The target is the alkylated DNA repair dioxygenase AlkB.

Target sequence: MMSLFEEISDYPLNILPHDGTVHYYGKVFSKEQSDFYYDYLFNRIPWENDEAVIFGKLILTKRKVAWFGEEKFEYTYSNRTKHAKPWTPELLELKQRCEEISGETYNSCLLNLYHDGSEGMAYHSDGEKDLKKNGAIASLTFGAERKFLFKHKQTKEKVEIFLENGSLLVMKGTTQDHWLHRLPPTTKVKTPRVNLTFRTIEEEHQ

Starting binder sequence: MTKEEKVAEMEDDLKELKDGFSKEMLQEIYNAFLRILYSGDQKKAFEEFLEKQKNPRIINAIIFLLEEAFN

Folding the sequences together gives this model.
Amino acid sequence: MMSLFEEISDYPLNILPHDGTVHYYGKVFSKEQSDFYYDYLFNRIPWENDEAVIFGKLILTKRKVAWFGEEKFEYTYSNRTKHAKPWTPELLELKQRCEEISGETYNSCLLNLYHDGSEGMAYHSDGEKDLKKNGAIASLTFGAERKFLFKHKQTKEKVEIFLENGSLLVMKGTTQDHWLHRLPPTTKVKTPRVNLTFRTIEEEHQ
Amino acid sequence: MTKEEKVAEMEDDLKELKDGFSKEMLQEIYNAFLRILYSGDQKKAFEEFLEKQKNPRIINAIIFLLEEAFN
């Protein structure tokens, strides 16, 4: 029997049917704020091409990345280790907004620039050893709306959602244990998307 | 994942990509993925594909599918 108080809750419903929790808060910035942050991120972040290693061969992708947080932090993606850059005032504003809404705290942000729909991200889980166990992961998006998919590791159930300009999605609980997520490529999107992934790194594993 | 599961995932991905590729391009992508996946020397098969393929859209599609399958 559904509680009346569940319907009055101030937080969004879980979009996952089981084995994790994902909240989509929708747009958390005005259009004007979203345009400002998109312009700042696209033009001022020191973007570098991401790298992949496929059968031992290094491939530079068109997708660009940047990583911010405490300067002592190291992370590895695409089989390369990098150091975090220090926060900028604008990135701290975005971090604070995500923390206020989610009720979580973050100390790291991985940014991705997708130039158009041909660029995507394969199914994965955020399972790095230095991440806080079951820590919240906030995904803040600016620019082009893109489809985002979750796939259950065992049942293969799929959940799809469209991530709007200026929107916040938060993954928490056991989501990374049981679900993969991806940004599938598409020919329908011709303009850029910038995504900020806020996470919590624990030094014990560094 | 088994090779059969990787093929099933690739087939699902191609359904999502089909509006952007001709039937002929989709067949080329499908055949290239299978050739690489089932090769006795996957690195060599991939290198040969990169040498011979001139269409950057097909190249990018194969790179995405291989990242998915071997991630």
């Amino acid at each position: 029997m559904m509680s009346l108080f569940e319907e009055i809750s101030d937080y969004p419903l879980n979009i996952l049917p089981h084995d994790g929790t994902v909240h989509y808060y929708g747009k958390v910035f005005s259009k004007e704020q979203s345009d400002f942050y998109y312009d700042y991120l696209f033009n001022r972040i020191p973007w570098e091409n991401d790298e992949a290693v496929i059968f031992g061969k290094l491939i530079l992708t068109k997708r660009k990345v940047a990583w911010f947080g405490e300067e002592k932090f190291e992370y590895t993606y695409s089989n390369r280790t990098k150091h975090a850059k220090p926060w900028t005032p604008e990135l701290l504003e975005l971090k604070q907004r995500c923390e206020e809404i989610s009720g979580e705290t973050y100390n790291s942000c991985l940014l991705n620039l997708y130039h158009d729909g041909s660029e995507g991200m394969a199914y994965h889980s955020d399972g790095e050893k230095d991440l806080k166990k079951n820590g919240a992961i906030a995904s803040l998006t600016f620019g082009a709306e893109r489809k985002f998919l979750f796939k259950h590791k065992q049942t293969k159930e799929k959940v799809e959602i469209f991530l709007e300009n200026g929107s916040l999605l938060v993954m928490k609980g056991t989501t990374q244990d049981h679900w993969l997520h991806r940004l599938p490529p598409t020919t329908k999107v011709k303009t850029p998307r910038v995504n900020l992934t806020f996470r919590t790194i624990e030094e014990e594993h560094q | 994942m088994t090779k059969e599961e990787k093929v099933a995932e690739m087939e699902d991905d191609l359904k999502e990509l089909k509006d952007g590729f001709s039937k002929e391009m989709l067949q080329e992508i499908y055949n290239a993925f299978l050739r690489i996946l089932y090769s006795g020397d996957q690195k060599k098969a991939f290198e040969e594909f990169l040498e011979k393929q001139k269409n950057p859209r097909i190249i990018n599609a194969i790179i995405f599918l291989l990242e998915e399958a071997f991630n």

Nothing here has been measured: every structure and every effect on binding is a model's prediction.

The first candidate carries Glu68Asp in the binder's fourth helix. Glu68 rests against the target's Ala122 and Tyr123, hydrogen-bonds to that tyrosine's backbone and forms a salt bridge with target Arg182. With Glu68Asp, the binder is predicted to perform like the starting design. The shorter aspartate loses Ala122 but keeps the Tyr123 contacts and the salt bridge, which may be why little changes. The starting design remains the parent sequence, the best so far and the basis for the next replacement.

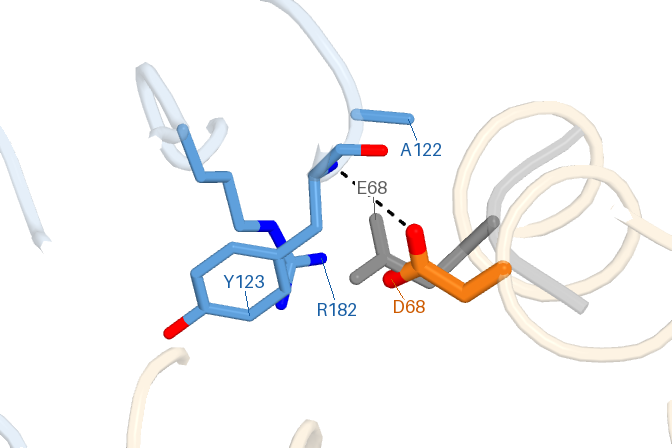
Glu68Asp beside target Ala122, Tyr123 and Arg182, with the old side chain gray, the new one orange and target residues blue. Dashes in these pictures mark polar contacts in a single prediction; a bond that most other predictions lack is treated as absent in the text.

Asp13Gln, in the first helix, replaces an aspartate that forms a salt bridge with target Arg182. The modelled interaction gains strength over the parent sequence, and Gln13 is carried forward. The glutamine lies against target Tyr123, and binder Glu16 picks up contacts with target Tyr123 and Leu149, while binder Phe64 and Glu68 let go of Arg182. Similar Glu16 contacts brought no benefit with Glu68Asp, so the glutamine's own fit against the aromatic ring may be what helps.

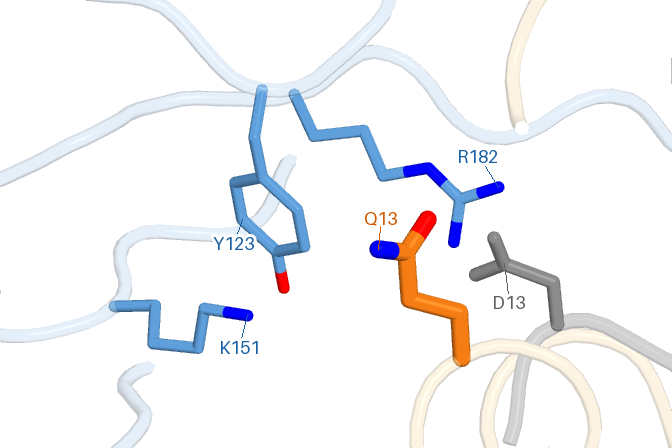
Asp13Gln with target Tyr123, Lys151 and Arg182.

Lys43Arg alters a third-helix residue that leans on target Phe55. I'd call it neutral for predicted binding, and Lys43 stays. Arginine touches the same ring, and new contacts from binder Phe46 to target Lys57 and binder Phe64 to target Arg182 bring no evident advantage. Both side chains are long and positively charged, so they probably do the same job.

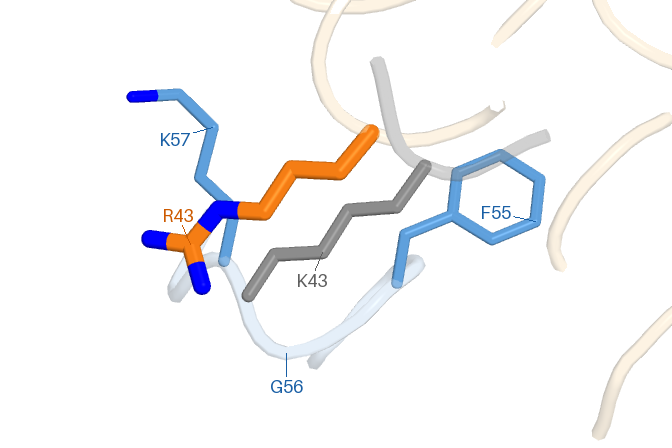
Lys43Arg with target Phe55, Gly56 and Lys57.

Glu16Gln and Leu17Ala come together in the first helix. Glu16 forms salt bridges with target Lys158 and Arg182, hydrogen-bonds to target Tyr123 and, through its backbone, Lys147, and touches target Leu149. Leu17 sits against target Pro185. In the prediction, this pair seems to hurt binding badly, and it is dropped. The model cannot place the binder reliably, so there are no new contacts to read. Losing the charge behind the salt bridges or the hydrophobic cover on the proline could each be costly, but the two effects cannot be separated here.

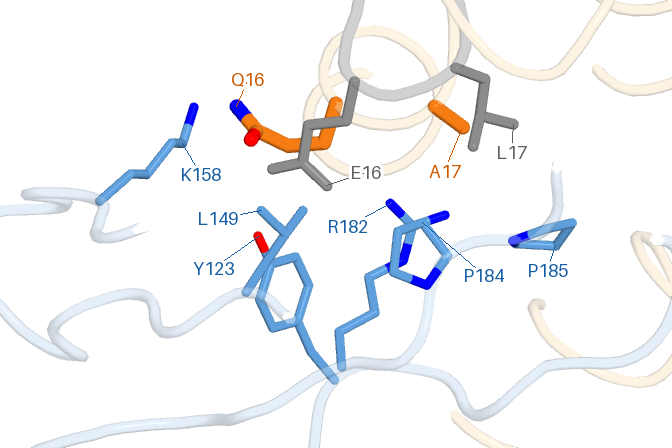
Glu16Gln and Leu17Ala with target Tyr123, Leu149, Lys158, Arg182, Pro184 and Pro185.

The next candidate combines Asp12His and Phe21His. Asp12, in the first helix, makes a salt bridge with target Lys158, while Phe21, in the following loop, lies along target Pro185, Thr186 and Thr187. This binder is predicted to underperform the parent sequence, which is retained. Again, no dependable bound arrangement emerges. Histidine offers neither aspartate's negative charge nor phenylalanine's fully nonpolar ring, so either replacement could be responsible.

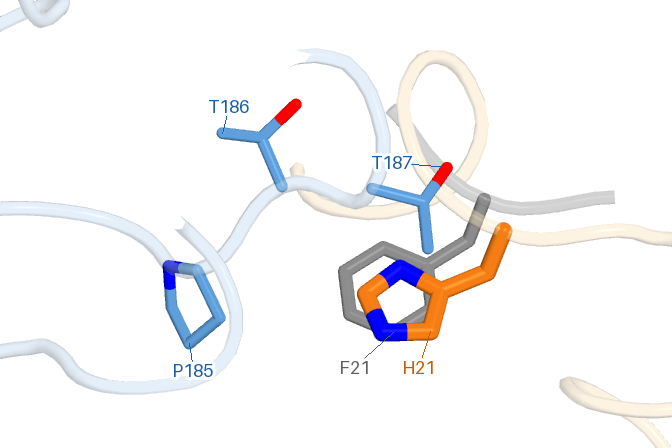
Phe21His with target Pro185, Thr186 and Thr187.

Lys43Gly and Glu47Arg both fall in the third helix, where Lys43 touches target Phe55 and Glu47 touches target Lys57. The computed interaction loses strength against the parent sequence, and neither is kept. Gly43 only grazes Phe55, and Arg47 only brushes Phe55 and Lys57. Farther off, binder Arg57 loses its salt bridge to target Asp116. Glycine removes a side chain and tends to loosen helices, while arginine puts a positive charge near a lysine; either might contribute.

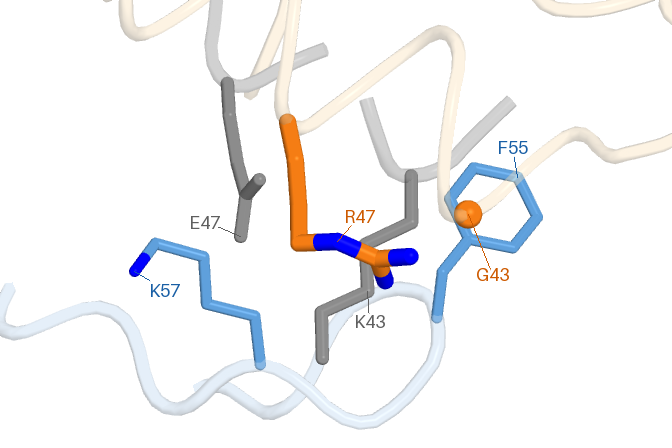
Lys43Gly and Glu47Arg with target Phe55 and Lys57.

Phe64Leu changes a fourth-helix residue whose ring meets the target's loop residues Glu119, Gly120 and Pro185. I'd call this a winner for predicted binding, by a wide margin, and it joins Gln13 in the parent sequence. Leucine keeps Gly120 and Pro185 and trades Glu119 for target Met121 and Ala122. Elsewhere, binder Gln13 gains a backbone hydrogen bond to target Arg182, and binder Leu17 and Glu67 reach target Pro184 and Ala52, respectively. The smaller, branched side chain probably fits between these loops better than a rigid ring, letting its neighbors settle in too.

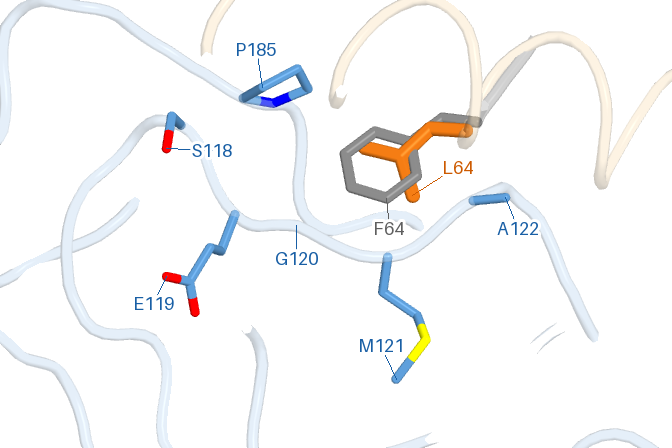
Phe64Leu with target Ser118 through Ala122 and Pro185.

Gly20Ser adds a small side chain at the end of the first helix, where glycine's backbone hydrogen-bonds to target Thr187. It seems not to matter for predicted binding, so Gly20 remains. Serine still bonds to Thr187, adds a hydrogen bond to target Thr186 and touches target Lys188. However, binder Leu17 and Leu64 lose target Pro184 and Ala122, so gains and losses may cancel.

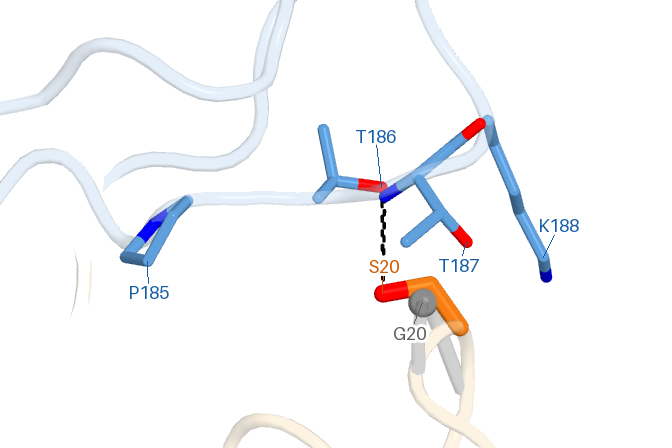
Gly20Ser with target Pro185, Thr186, Thr187 and Lys188.

Gly20Glu puts a longer, acidic side chain on the same backbone that holds target Thr187. The binder is expected to underperform the parent sequence, and the replacement is set aside. Glutamate keeps the backbone bonds and adds a salt bridge to target Lys147 and a hydrogen bond to target Thr186. Meanwhile, the backbones of binder Glu16 and Gln13 lose their bonds to target Lys147 and Arg182. The new charge may draw Lys147 away from its existing partner, so an added salt bridge need not be a net gain.

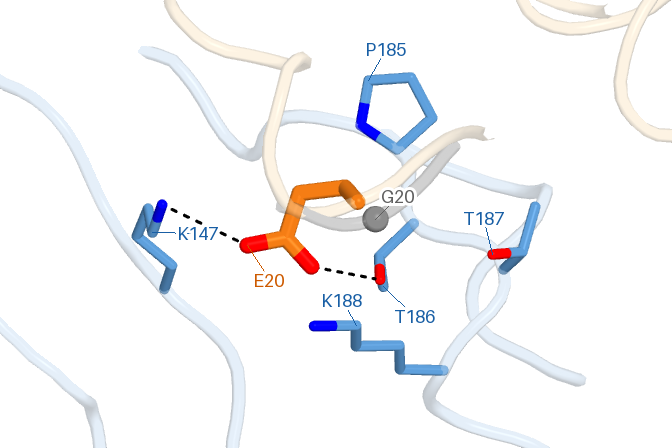
Gly20Glu with target Lys147 and Pro185 through Lys188.

Glu9Tyr and Leu50Ile affect the first and third helices. Glu9 forms a salt bridge with target Lys151, and Leu50 rests on target Lys57. The modelled interaction is far weaker than that of the parent sequence, which stays unchanged. Tyr9 only skims target Tyr123 and Lys151, Ile50 makes no consistent contact, and binder Gln13 and Glu16 again lose their backbone bonds. Each replacement gives up a contact for little in return, so both are plausible causes.

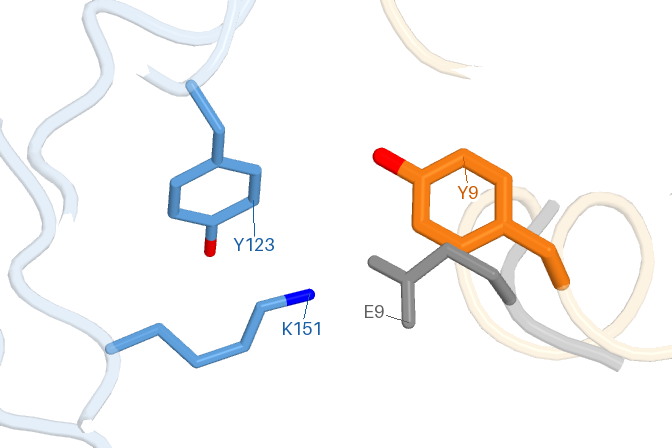
Glu9Tyr with target Tyr123 and Lys151.

Another candidate pairs Gln42Val in the third helix with Asn60Lys in the fourth. Gln42 touches target Phe55, and Asn60 hydrogen-bonds to the side chain and backbone of target Ser118. I'd call the pair a heavy loser for predicted binding, and it goes no further. Val42 still touches Phe55, while Lys60 bonds to Ser118, forms a salt bridge with target Glu119 and lies against target Lys62. Binder Glu67 and Glu68 slip off target Ala52 and Tyr123. These contacts do not readily explain so large a drop, though valine's poor fit to helices or repulsion between the lysines might play a part.

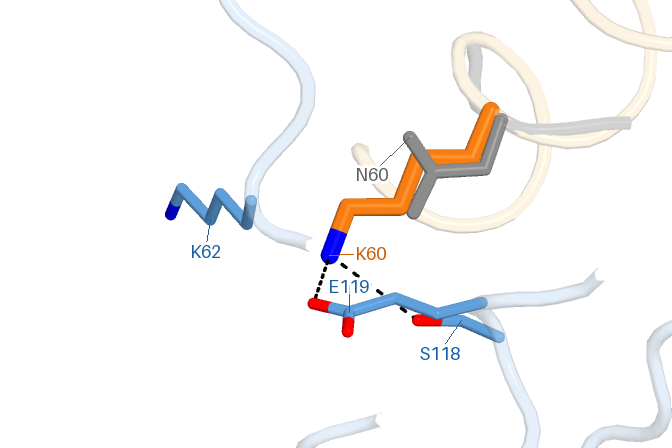
Asn60Lys with target Lys62, Ser118 and Glu119.

Lys43Arg returns, now in a parent sequence containing Leu64, where Lys43 still leans on target Phe55. It again seems to make no difference to predicted binding and is not adopted. Arginine reaches target Lys57 as well as Phe55, and binder Glu47 gains a salt bridge to Lys57. As before, the two long basic side chains appear interchangeable.

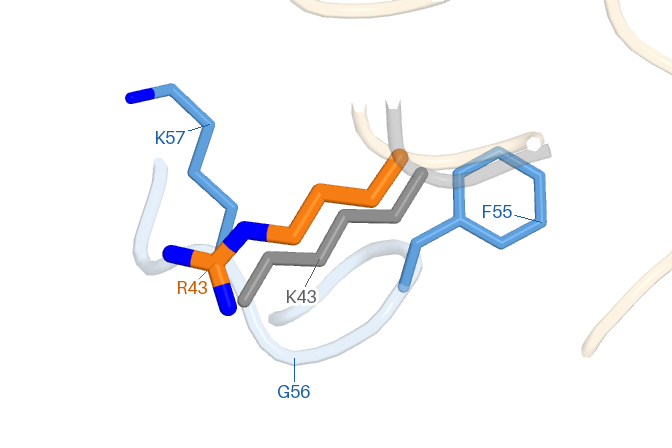
Lys43Arg with target Phe55, Gly56 and Lys57.

Gly20Trp places the largest side chain at the first-helix position whose backbone bonds to target Thr187. This binder is predicted to fall far short of the parent sequence, so glycine stays. Tryptophan touches target Asp116, Gly117, Ser118, Thr187 and Lys190, but the whole binder shifts. The backbone bonds to Thr187 disappear, binder Asp12 loses target Lys158, and binder Gln13 loses target Tyr123 and its backbone bond to Arg182. The bulky ring probably finds room only by displacing the first helix.

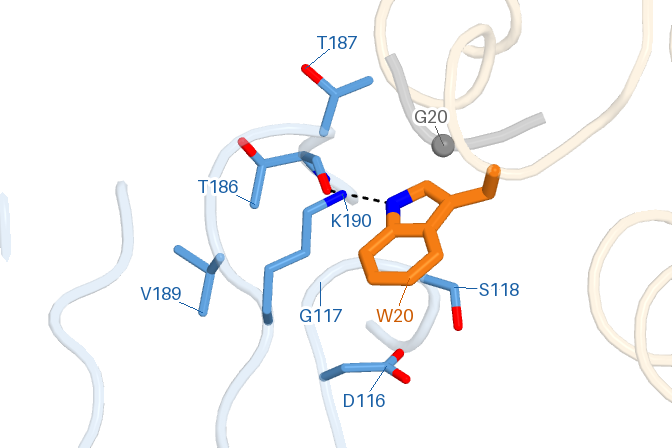
Gly20Trp, with the old binder laid onto the new pose, beside target Asp116, Gly117, Ser118, Thr186, Thr187, Val189 and Lys190.

Ile63Met changes a fourth-helix residue that presses on target Ile54. The computed interaction keeps the strength of the parent sequence, which retains Ile63. Methionine reaches target Ile59 as well as Ile54, but binder Glu67 loses target Ala52 and Ile54. This hydrophobic patch seems to accept either side chain, with the extra reach perhaps offset by the neighboring losses.

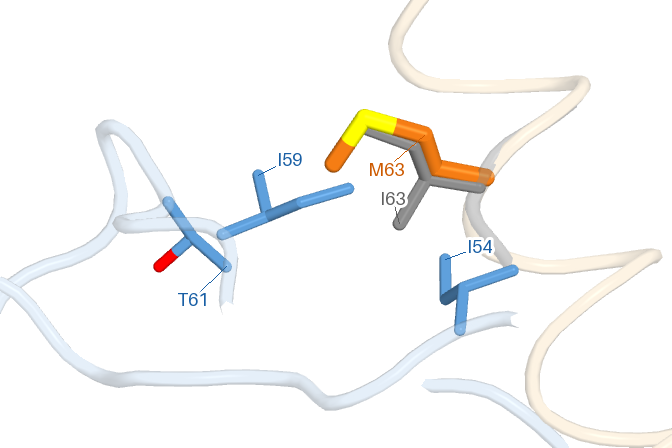
Ile63Met with target Ile54, Ile59 and Thr61.

Asn60Glu replaces the fourth-helix asparagine that hydrogen-bonds to target Ser118. I'd call it neutral for predicted binding, and Asn60 stays. Glutamate lies against target Lys62 and Ser118 without those hydrogen bonds. They may therefore be dispensable, or having an acid near Lys62 may make up for them.

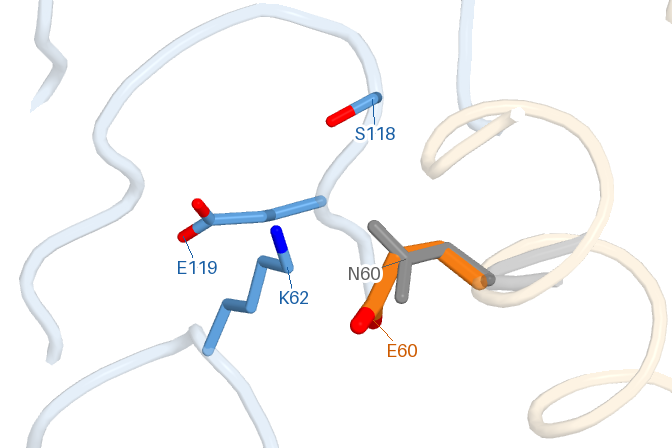
Asn60Glu with target Lys62, Ser118 and Glu119.

Leu17Ile and Glu68Phe alter the first and fourth helices together. Leu17 touches target Pro184 and Pro185, while Glu68 now rests on target Tyr123 and forms a salt bridge with target Lys151. The pair seems to help predicted binding, and both enter the parent sequence. Ile17 keeps only Pro185, and Phe68 lies against Tyr123 and target Leu180. Binder Asp12 picks up a salt bridge to Lys151, and binder Asn71 bonds to the backbone of target Val53. An aromatic ring plausibly suits the tyrosine and leucine surface, but neither replacement is tested alone, so the credit belongs to the pair.

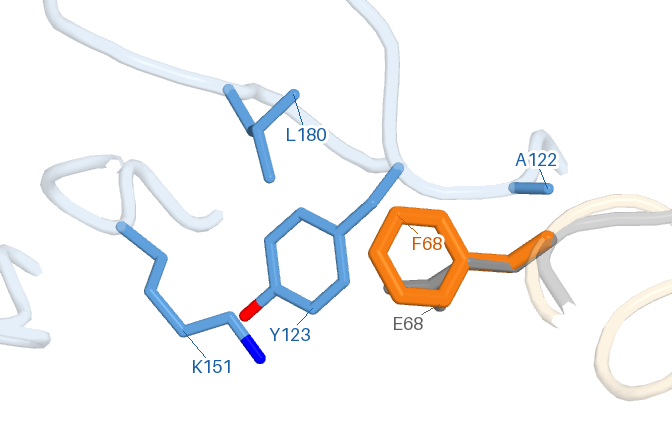
Glu68Phe with target Ala122, Tyr123, Lys151 and Leu180.

Gly20Gln gives an uncharged polar side chain to the glycine that bonds to target Thr187. The binder is predicted to perform like the parent sequence, which keeps Gly20. Glutamine preserves the backbone bonds and adds a hydrogen bond to target Thr186, while binder Asn71 loses target Val53. Since glutamine is about the size of glutamate, the setback with Gly20Glu more likely comes from charge than from length.

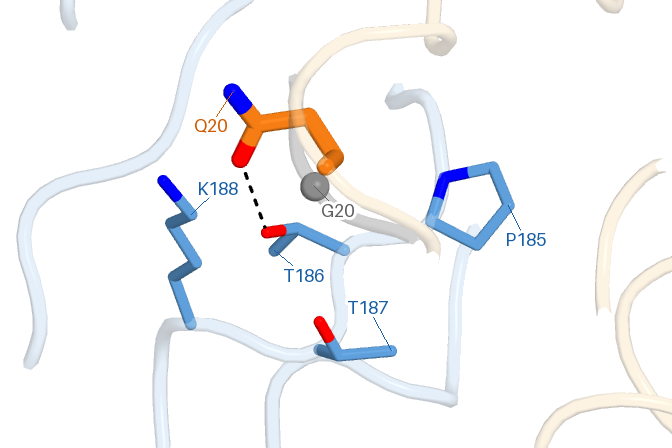
Gly20Gln with target Pro185, Thr186, Thr187 and Lys188.

The best design overall carries Asp13Gln, Leu17Ile, Phe64Leu and Glu68Phe. It is predicted to bind far better than the starting design, and the model is confident in its interface.

Final binder sequence: MTKEEKVAEMEDQLKEIKDGFSKEMLQEIYNAFLRILYSGDQKKAFEEFLEKQKNPRIINAIILLLEFAFN

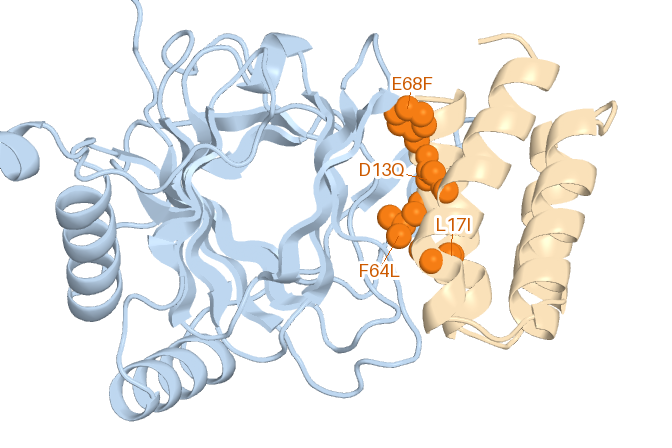
The whole final complex, with the target pale blue, the binder pale orange and the side chains that differ from the start as orange spheres.

Against this target, the predictions favor hydrophobic contact in two places. Binder Ile36, Phe46, Ile63, Leu66 and Phe70 gather around target Ile54 and Phe55, although of these only position 63 is varied, and it also accepts methionine. Across the interface, leucine is strongly preferred to phenylalanine at binder position 64, between target Met121, Ala122 and Pro185. Nearby, binder Ile17 and Phe68 are favored as a pair, and binder Phe21 covers target Pro185 through Thr187.

Along the binder's first helix, the favored design keeps acids at positions 9, 12 and 16, facing target Lys151, Lys158 and Arg182, but has glutamine at 13, against target Tyr123. Every candidate that removes one of those three acids is predicted to bind worse, though each also carries a second replacement. Binder position 20 does best when its backbone can bond to target Thr187, as it can with glycine, serine or glutamine. Binder position 43 takes lysine or arginine, and 60 takes asparagine or glutamate. The predictions argue against glutamate or a bulky tryptophan at 20, against Lys43Gly with Glu47Arg, and against Gln42Val with Asn60Lys.